Client: What surface does this antibody Fv cover on its target, the betaproteobacterial UPF0250 protein HMPREF9465_00657?

Consultant: It covers several strands, a neighboring helix and nearby loops, including a stretch near the N terminus. The structures and effects on binding discussed here all come from computation, not experiment.

Client: Here are the sequences.

Target: MNDNSKPQPDDLTPVMVFPMLNFPIKIMGLNQPEFPVAISELASGHFADFDKGTMTTALSKTGKYLALSIMVNAQSQEQLDNFYRALTAHPMVKVAL

Starting Fv: VH: QVQLVQSGAEVKKPGASVKVSCKASGYTSTSHAIHWVRQAPGQGLEWIGEFLPTIGTANYNEKFKSKATMTVDTSTNTAYMELSSLRSEDTAVYYCASVELQSDGYFIYYWGQGTLVTVSS VL: DIQMTQSPSSLSASVGDRVTITCSASSSDGMFYWYQQKPGKAPKLLIYDDDILMSGVPSRFSGSGSGTDYTFTISSLQPEDIATYYCQQFDVGDNTFGQGTKVEIK

The two are predicted to dock like this:
């Protein structure tokens, strides 16, 4: 397995060496039962080996928002960019980091 | 605790470019974004855009997408915003800010001290 | 693009007065925030997720509202509350501040 590139201390942007394993992505949207399903399906379409079991959820204090965390194995910058572009265009997504 | 330290004040002529720096330190997480916000004298806050350091991409306010370019230099651990084709209305304090993302909110929490850019003949 | 209309643009009130500031967004039900900014300083977040106070923010500050219409209240104005206040609404790729409300003491 290729090792992930290790971020330098205090770096804003890590050195991107692909493939990147277990790359964390955080997504927040309205608390709807369709939201985790839609994001899981979107991730599966972009990352062939996406493991739905990596998804964790947390409810906002008022219950209005749902925060999702997923792990992906990214093969290229283009693959990540395409996924983030799809996230930012998704009507249920309020934040993607 | 996150700290954002920005470069010093700049004075530029119309038509020039300026590059404002923002050095962040004290991160305990790699999941964050750097926002850029400006404030013209006596005016309100105006969002320029966000940069996602973990993937190296940016989202721009449509008003600024032909004016601003956000980048990061990983060798110096510094975020940059370059403003091109400066006009007098670009005179403002430019802030960098980083977000806190929690299940109960996404908000800009840590702010740099601001960088005054003055554009005058 | 979201348009934020913040009202009033300025106000002058006495210590102990109730102060009310309103914001209306033009089109979307995004995440909503209130900031305090003192002269020469960066903004400070007071209220997030419509009505939740940041830790350490005095209870005289409150937020309310839903959809596109939001209200910020200082129940009993104090001298240290002299500042400009901003609302903010965020949706991914679209982040907008209100134009601000300058609060002064009579």
């Amino acid at each position: 397995m290729n090792d992930n590139s290790k971020p330098q201390p205090d770096d804003l942007t890590p050195v991107m060496v692909f493939p990147m394993l277990n790359f964390p992505i955080k997504i927040m949207g309205l608390n709807q039962p369709e939201f985790p399903v839609a994001i899981s399906e979107l991730a599966s379409g972009h990352f062939a080996d996406f493991d739905k079991g990596t998804m964790t959820t947390a409810l906002s204090k008022t219950g209005k928002y749902l925060a999702l965390s997923i792990m992906v194995n990214a093969q290229s910058q283009e693959q990540l960019d395409n996924f983030y572009r799809a996230l930012t265009a998704h009507p249920m997504v309020k934040v993607a980091l | 605790q996150v700290q954002l330290v920005q470069s010093g004040a700049e004075v530029k002529k119309p038509g020039a470019s300026v590059k404002v720096s923002c050095k962040a330190s004290g991160y305990t997480s790699t999941s964050h974004a750097i926002h850029w916000v400006r404030q013209a004298p006596g005016q309100g806050l105006e969002w320029i855009g966000e940069f996602l350091p973990t993937i190296g991409t940016a989202n721009y306010n449509e008003k600024f997408k032909s004016k601003a370019t956000m980048t990061v230099d990983t060798s110096t651990n510094t975020a940059y915003m370059e403003l091109s084709s400066l006009r007098s209305e670009d005179t403002a304090v430019y802030y960098c800010a980083s977000v806190e993302l929690q299940s109960d909110g996404y908000f800009i929490y840590y702010w740099g001290q601001g960088t005054l850019v003055t554009v005058s003949s | 693009d979201i348009q934020m209309t913040q009202s009033p643009s300025s106000l002058s009130a006495s210590v102990g007065d109730r102060v009310t500031i309103t914001c209306s967004a033009s089109s979307s039900d995004g995440m909503f925030y209130w900031y305090q900014q003192k002269p020469g300083k960066a903004p400070k977040l007071l209220i997030y997720d419509d009505d939740i106070l940041m830790s350490g923010v005095p209870s005289r500050f409150s937020g309310s509202g839903s959809g596109t219409d939001y209200t910020f209240t200082i129940s009993s104005l104090q001298p240290e509350d002299i500042a400009t206040y901003y609302c903010q609404q965020f949706d991914v790729g679209d982040n907008t501040f209100g134009q601000g409300t300058k609060v002064e003491i009579k």

Numbering is sequential along each chain, and residues without a VH or VL tag belong to the target. Each mutant is compared with the parent sequence, the best design so far.

Take VH G26A with VH D104G, in CDR-H1 and CDR-H3. The glycine grazes Asp10, and the aspartate grazes Ser60 and Lys61.

Consultant: The pair is expected to hurt badly. The mutant has no reliable placement on the target. Removing one glycine and adding another may disturb the loops, but such faint contacts explain little.

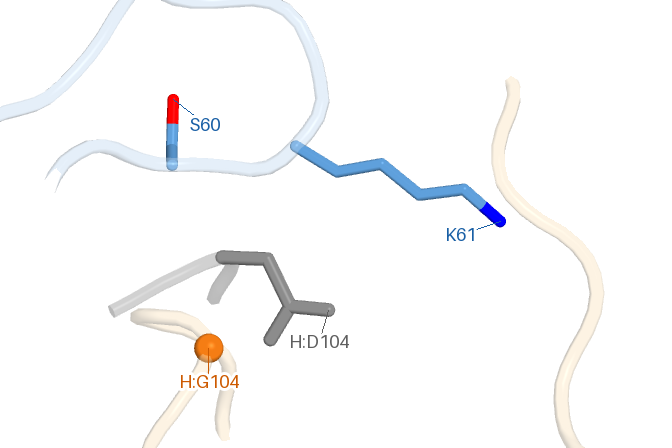
VH D104G, overlaid on the earlier pose near Ser60 and Lys61, with the old side chain gray, the new one orange and target residues blue. In every panel, a dashed line is a polar contact in that particular model; the discussion ignores those that don't recur across predictions.

Client: What about VH L52F with VL V92R? The CDR-H2 leucine rests on Leu97. The CDR-L3 valine lies against Thr88 and Lys94, sharing a backbone hydrogen bond with that lysine.

Consultant: These are expected to hurt. The binding geometry becomes uncertain. Either larger side chain might crowd the interface, and arginine could repel Lys94.

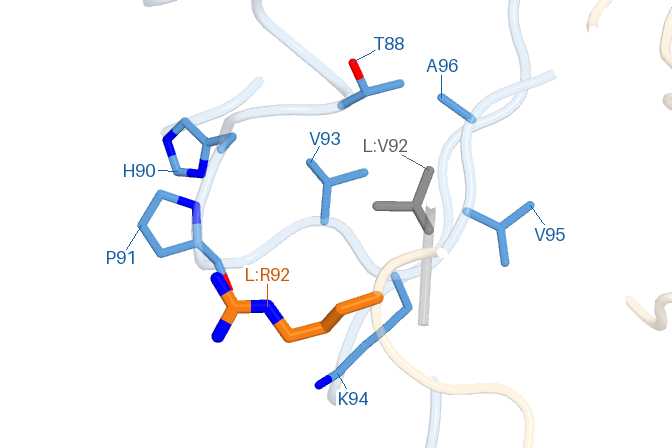
VL V92R near Thr88, Lys94 and Val95.

Client: Now VH I55M with VH D104Y. In CDR-H2, VH Ile55 contacts Phe23 and Tyr84, and its backbone bonds to Gln77. VH Asp104 skims Ser60 and Lys61.

Consultant: Expect this to hurt severely. Again, no dependable pose emerges. Losing isoleucine's shape or aspartate's charge could matter, but the two cannot be separated.

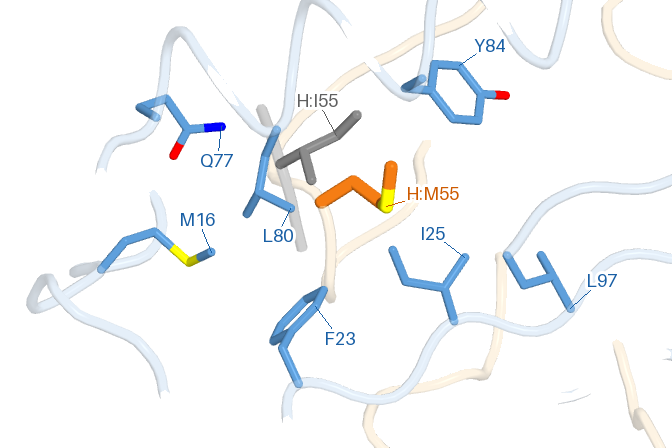
VH I55M among Phe23, Leu80 and Tyr84.

Client: And VH T57I with VL M31P? The CDR-H2 threonine brushes Asp81, while the CDR-L1 methionine sits on Met28 and Tyr65.

Consultant: Predicted binding hardly changes. Proline keeps both partners, and isoleucine meets Asp81 and Tyr84. Losses elsewhere, including the salt bridge from VL Asp91 to Lys94, may offset the gains.

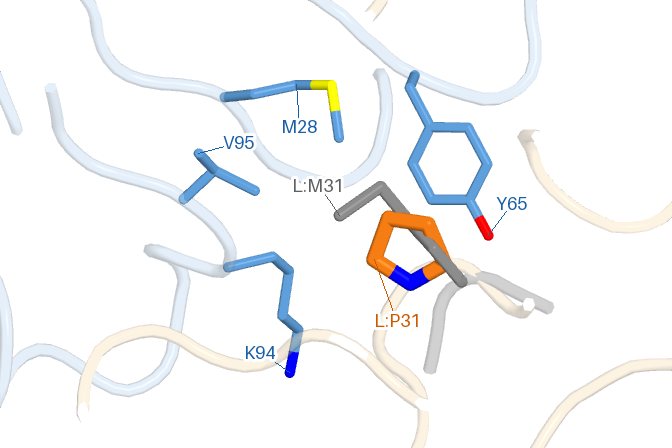
VL M31P beside Met28 and Tyr65.

Client: VL Asp49, in CDR-L2, hydrogen-bonds to Thr62 and leans on Tyr65. What does VL D49N do?

Consultant: It is expected to make little difference. Asparagine loses the bond and only skims Tyr65, suggesting that neither the bond nor the charge is essential.

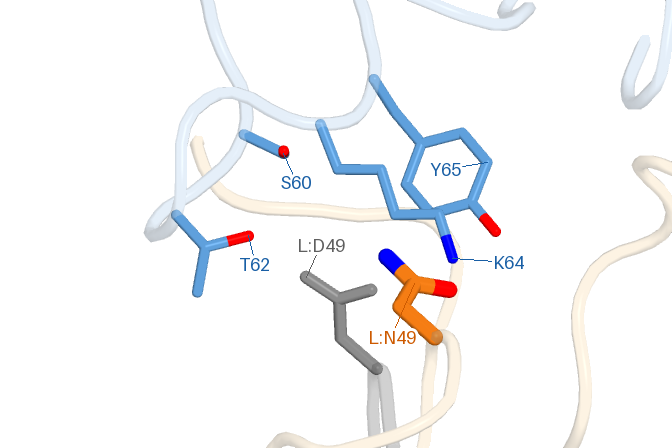
VL D49N near Thr62 and Tyr65.

Client: How about VH T54Q with VH T57R, both in CDR-H2? The first threonine contacts Phe23, and the second is just within reach of Asp81.

Consultant: Together they are expected to help, and this mutant becomes the parent sequence. Glutamine stays on Phe23, while arginine lands near the like-charged Arg85. Longer side chains may reach the target more easily, but these contacts do not explain the gain.

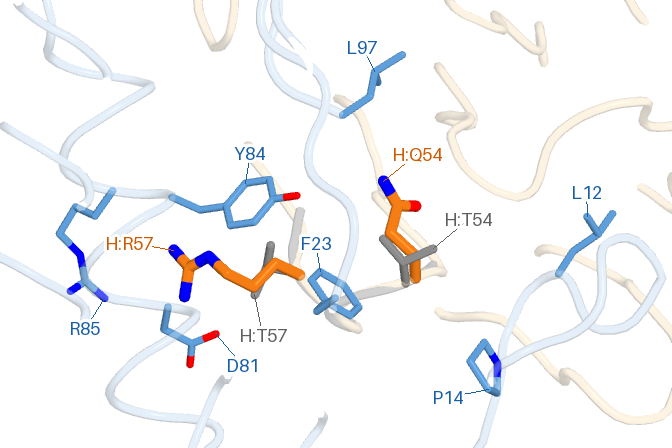
VH T54Q and VH T57R with Phe23, Asp81 and Arg85.

Client: Consider VH I55L with VL F90W. The isoleucine now nestles among Phe23, Leu80 and Tyr84, and the CDR-L3 phenylalanine covers Val95.

Consultant: That combination is expected to hurt. Leucine keeps the same partners and tryptophan adds Leu97, but VL Asp91 loses its bridge to Lys94. Perhaps the bigger ring displaces its neighbor, though either swap could be responsible.

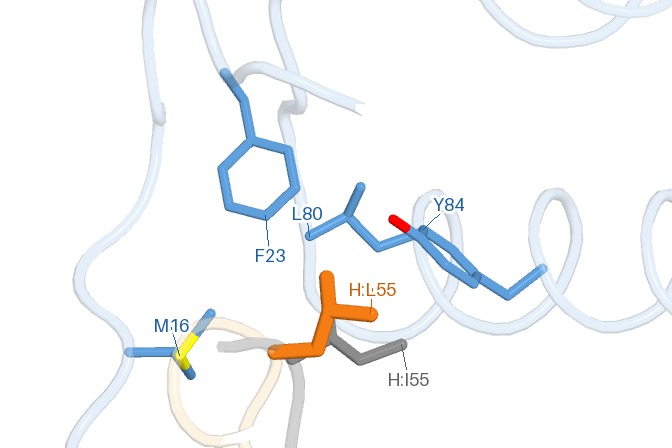
VH I55L among Phe23, Leu80 and Tyr84.

Client: What of VH A33S, VH G105A and VH F107L? The CDR-H1 alanine grazes Leu97. In CDR-H3, the glycine grazes Met28 and Ala67, and the phenylalanine rests on Val95.

Consultant: The trio is expected to help, so all three enter the parent sequence. Serine and leucine make no lasting target contact, and alanine only brushes Met28. The pose shifts, and VH Lys65 gains a backbone hydrogen bond with Lys6. Better overall seating may be the reason.

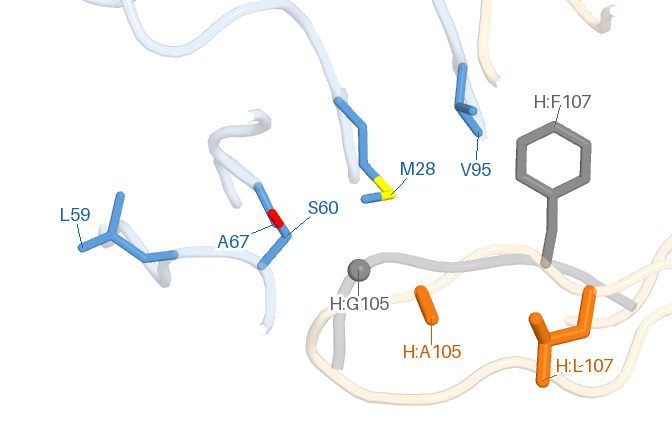
VH G105A and VH F107L near Met28, Ala67 and Val95.

Client: VL Ile52 in CDR-L2 lies against Thr62. What happens with VL I52V?

Consultant: The expected effect is negligible. Valine contacts Lys61 instead, apparently an even trade along that loop.

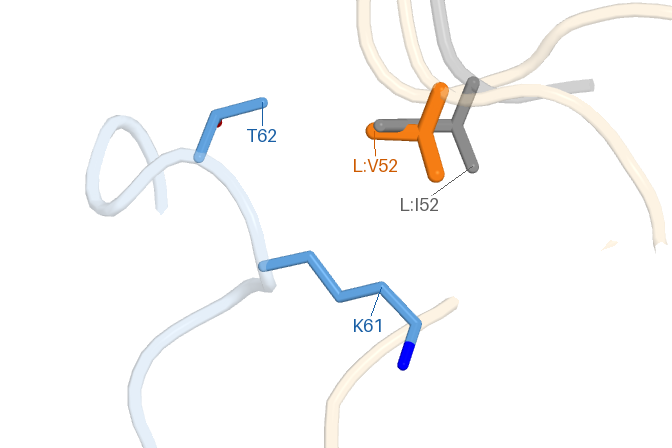
VL I52V beside Lys61 and Thr62.

Client: And VH Y106F, where the CDR-H3 tyrosine covers Val95 and Leu97?

Consultant: Binding is predicted to stay about level. Phenylalanine merely grazes Met28, while VH Gln54 regains Phe23, which may compensate. The hydroxyl seems dispensable.

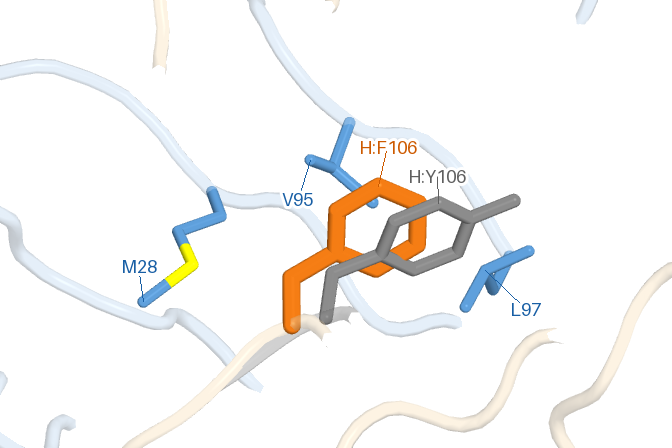
VH Y106F with Met28, Val95 and Leu97.

Client: What about VH F51M? This CDR-H2 phenylalanine lies on Gln8.

Consultant: It is expected neither to help nor to hurt. Methionine touches Gln8 only lightly, and VH Ser31 picks up Lys26. The ring's contact probably contributes little.

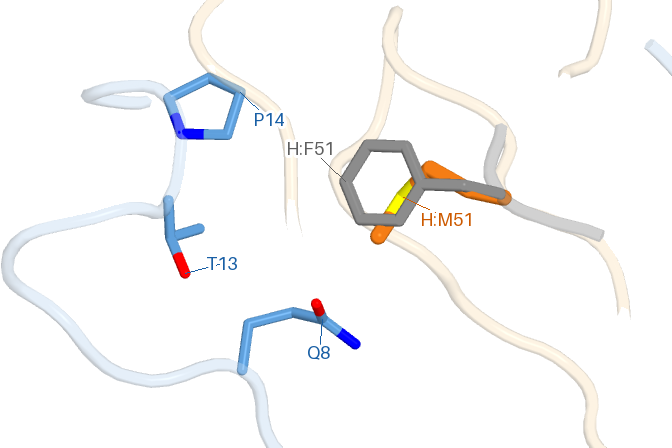
VH F51M near Gln8, Thr13 and Pro14.

Client: Also in CDR-H2, VH Gly56 skims Gln8 and Thr13. How does VH G56L fare?

Consultant: This swap is expected to help and joins the parent sequence. Leucine settles against Pro14 and Met16, and VL Asp49 recovers its bond to Thr62. Leucine likely buries nonpolar surface that glycine cannot reach.

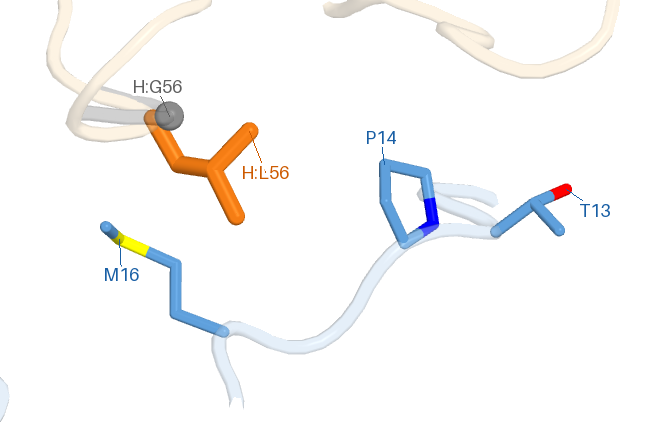
VH G56L with Thr13, Pro14 and Met16.

Client: Take VH A58L, VH D104Q and VL G93T. The CDR-H2 alanine and CDR-L3 glycine have no regular target partner, while the aspartate now forms a salt bridge with Lys61.

Consultant: They are expected to hurt a great deal. Leucine finds no partner, threonine brushes Thr88, and glutamine only skims Leu59 through Lys61. The bridges to Lys61 and Lys94 both go, as do hydrogen bonds to Thr62 and Tyr65. Lost charge pairing is a plausible cause, although VH Asp104 never changes alone.

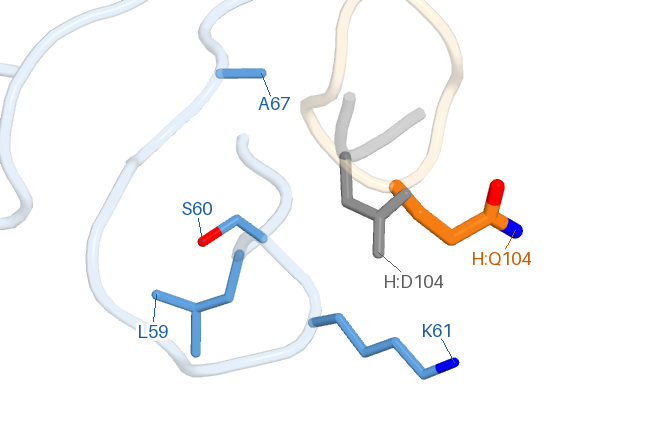
VH D104Q near Leu59, Ser60 and Lys61.

Client: How about VH S33H with VL F90E? The serine grazes Leu97, and the phenylalanine covers Val95.

Consultant: This pair is expected to hurt heavily. Histidine contacts Leu97 and bonds to the Ala96 backbone, but glutamate scarcely reaches Val95. Replacing a ring with a charge on nonpolar surface may outweigh those gains.

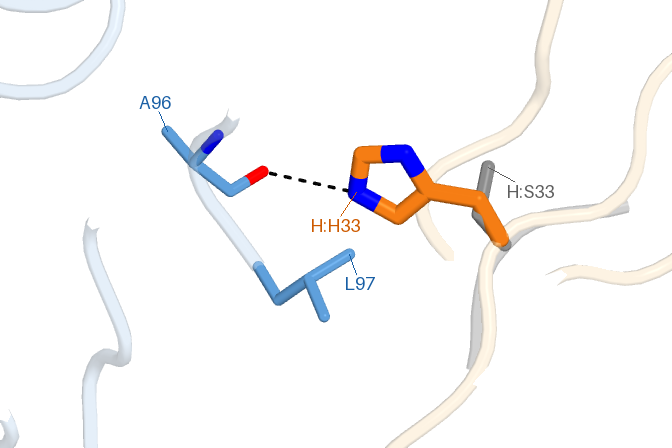
VH S33H beside Ala96 and Leu97.

Client: VH Ser103 in CDR-H3 lightly touches Ala58 and Ala67. What does VH S103F do?

Consultant: On its own, it is expected to hurt. The ring only brushes Ala58, and VL Asp49 loses its bond to Thr62. Serine may suit the loop's shape better, since the extra bulk finds nothing to fill.

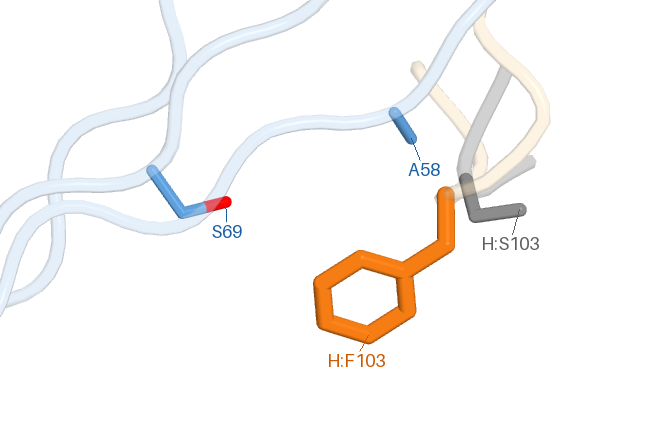
VH S103F near Ala58 and Ser69.

Client: And VH Q54W with VL V92E? The glutamine contacts Phe23 and Leu97. The valine contacts Thr88, Val93 and Lys94, with its backbone bond intact.

Consultant: Expect them to hurt badly. Tryptophan adds packing and a hydrogen bond with Tyr84, while glutamate keeps the backbone bond but loses Val93. The pose shifts, taking VH Ile55 off Phe23 and VH Leu56 off Pro14 and Met16. The large ring may dislodge CDR-H2, or charge may be unwelcome in the valine's place.

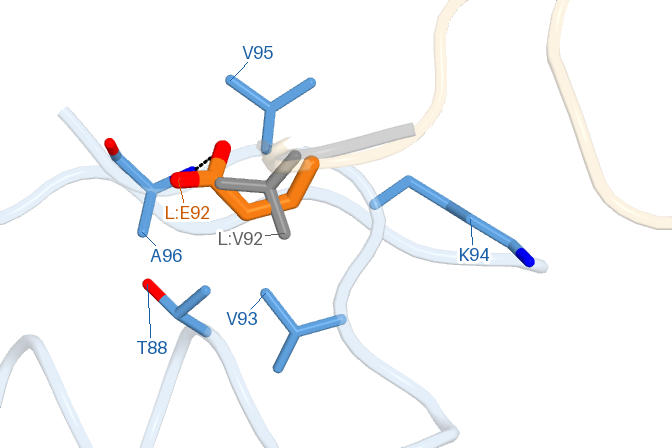
VL V92E with Thr88, Val93 and Lys94.

Client: What of VH S103G with VL D91S? The serine skims Ala58 and Ala67, and the CDR-L3 aspartate lies against Lys94 in a salt bridge.

Consultant: These too are expected to hurt. Glycine loses touch with the target, the new serine only grazes Lys94, and VL contacts with Thr62 and Tyr65 drop away. The missing bridge or a looser CDR-H3 could account for it.

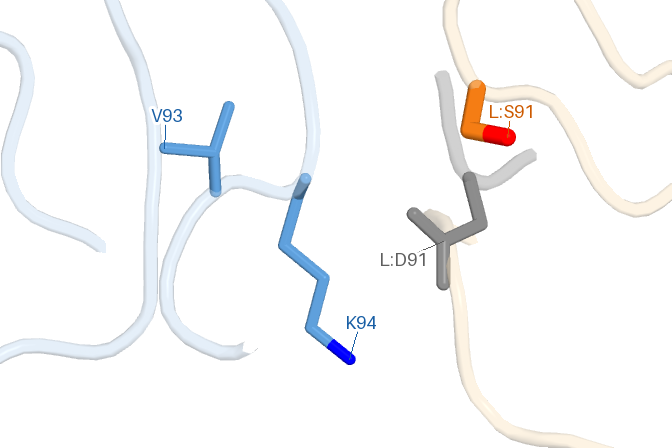
VL D91S beside Val93 and Lys94.

Client: Consider VH V99L with VL M31F. The CDR-H3 valine has no stable target contact, and the methionine touches Met28, Tyr65 and Lys94.

Consultant: The pair is expected to help, and both swaps are kept. Phenylalanine retains all three partners and adds Val95, while VH Arg57 moves away from Arg85. The ring plausibly fills this largely nonpolar patch better, though the leucine, still without a target partner, could contribute indirectly.

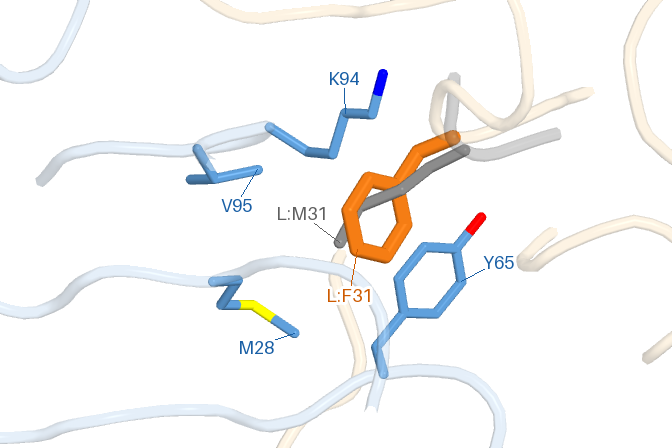
VL M31F among Met28, Tyr65, Lys94 and Val95.

Client: Which design is best overall?

Consultant: That last mutant, which is predicted to bind far better than the start, with a confidently modelled interface. It carries VH A33S, T54Q, G56L, T57R, V99L, G105A and F107L, plus VL M31F.

Final Fv: VH: QVQLVQSGAEVKKPGASVKVSCKASGYTSTSHSIHWVRQAPGQGLEWIGEFLPQILRANYNEKFKSKATMTVDTSTNTAYMELSSLRSEDTAVYYCASLELQSDAYLIYYWGQGTLVTVSS VL: DIQMTQSPSSLSASVGDRVTITCSASSSDGFFYWYQQKPGKAPKLLIYDDDILMSGVPSRFSGSGSGTDYTFTISSLQPEDIATYYCQQFDVGDNTFGQGTKVEIK

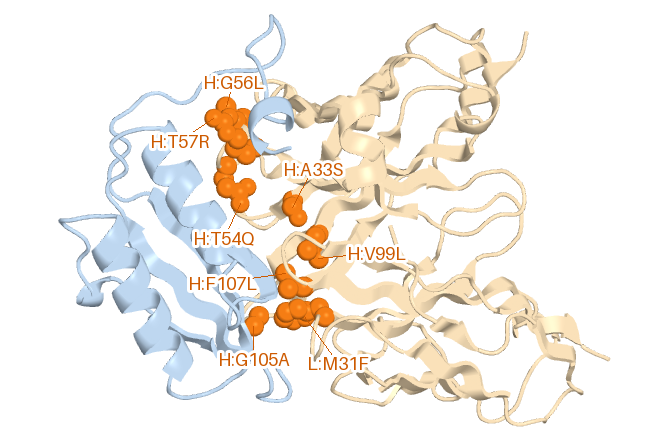
The final complex, with the target pale blue, the binder pale orange and side chains that differ from the start as orange spheres.

Client: So what does this target want from a binder?

Consultant: The predictions favor nonpolar cover in two areas. In one, VH Leu52 and VH Ile55 meet Tyr84, the isoleucine also meets Phe23, and VH Leu56 reaches Val15 and Met16. In the other, VL Phe31, VL Phe90, VL Val92 and VH Leu107 gather around Val95, with the valine's backbone bonded to Lys94.

Around these, the models favor complementary charges: VL Asp29 and VL Asp50 at Lys64, VL Asp91 at Lys94, and VH Arg57 at Asp81. They also support keeping VH Gln54, VH Ser103 and VH Asp104.

They disfavor charges at VL 90 and 92, and large rings at VH 54 and 103. Most of that evidence comes from combined swaps, with only VH G56L and VH S103F shifting predicted binding on their own. An added contact is no guarantee of a gain, especially when neighboring contacts give way.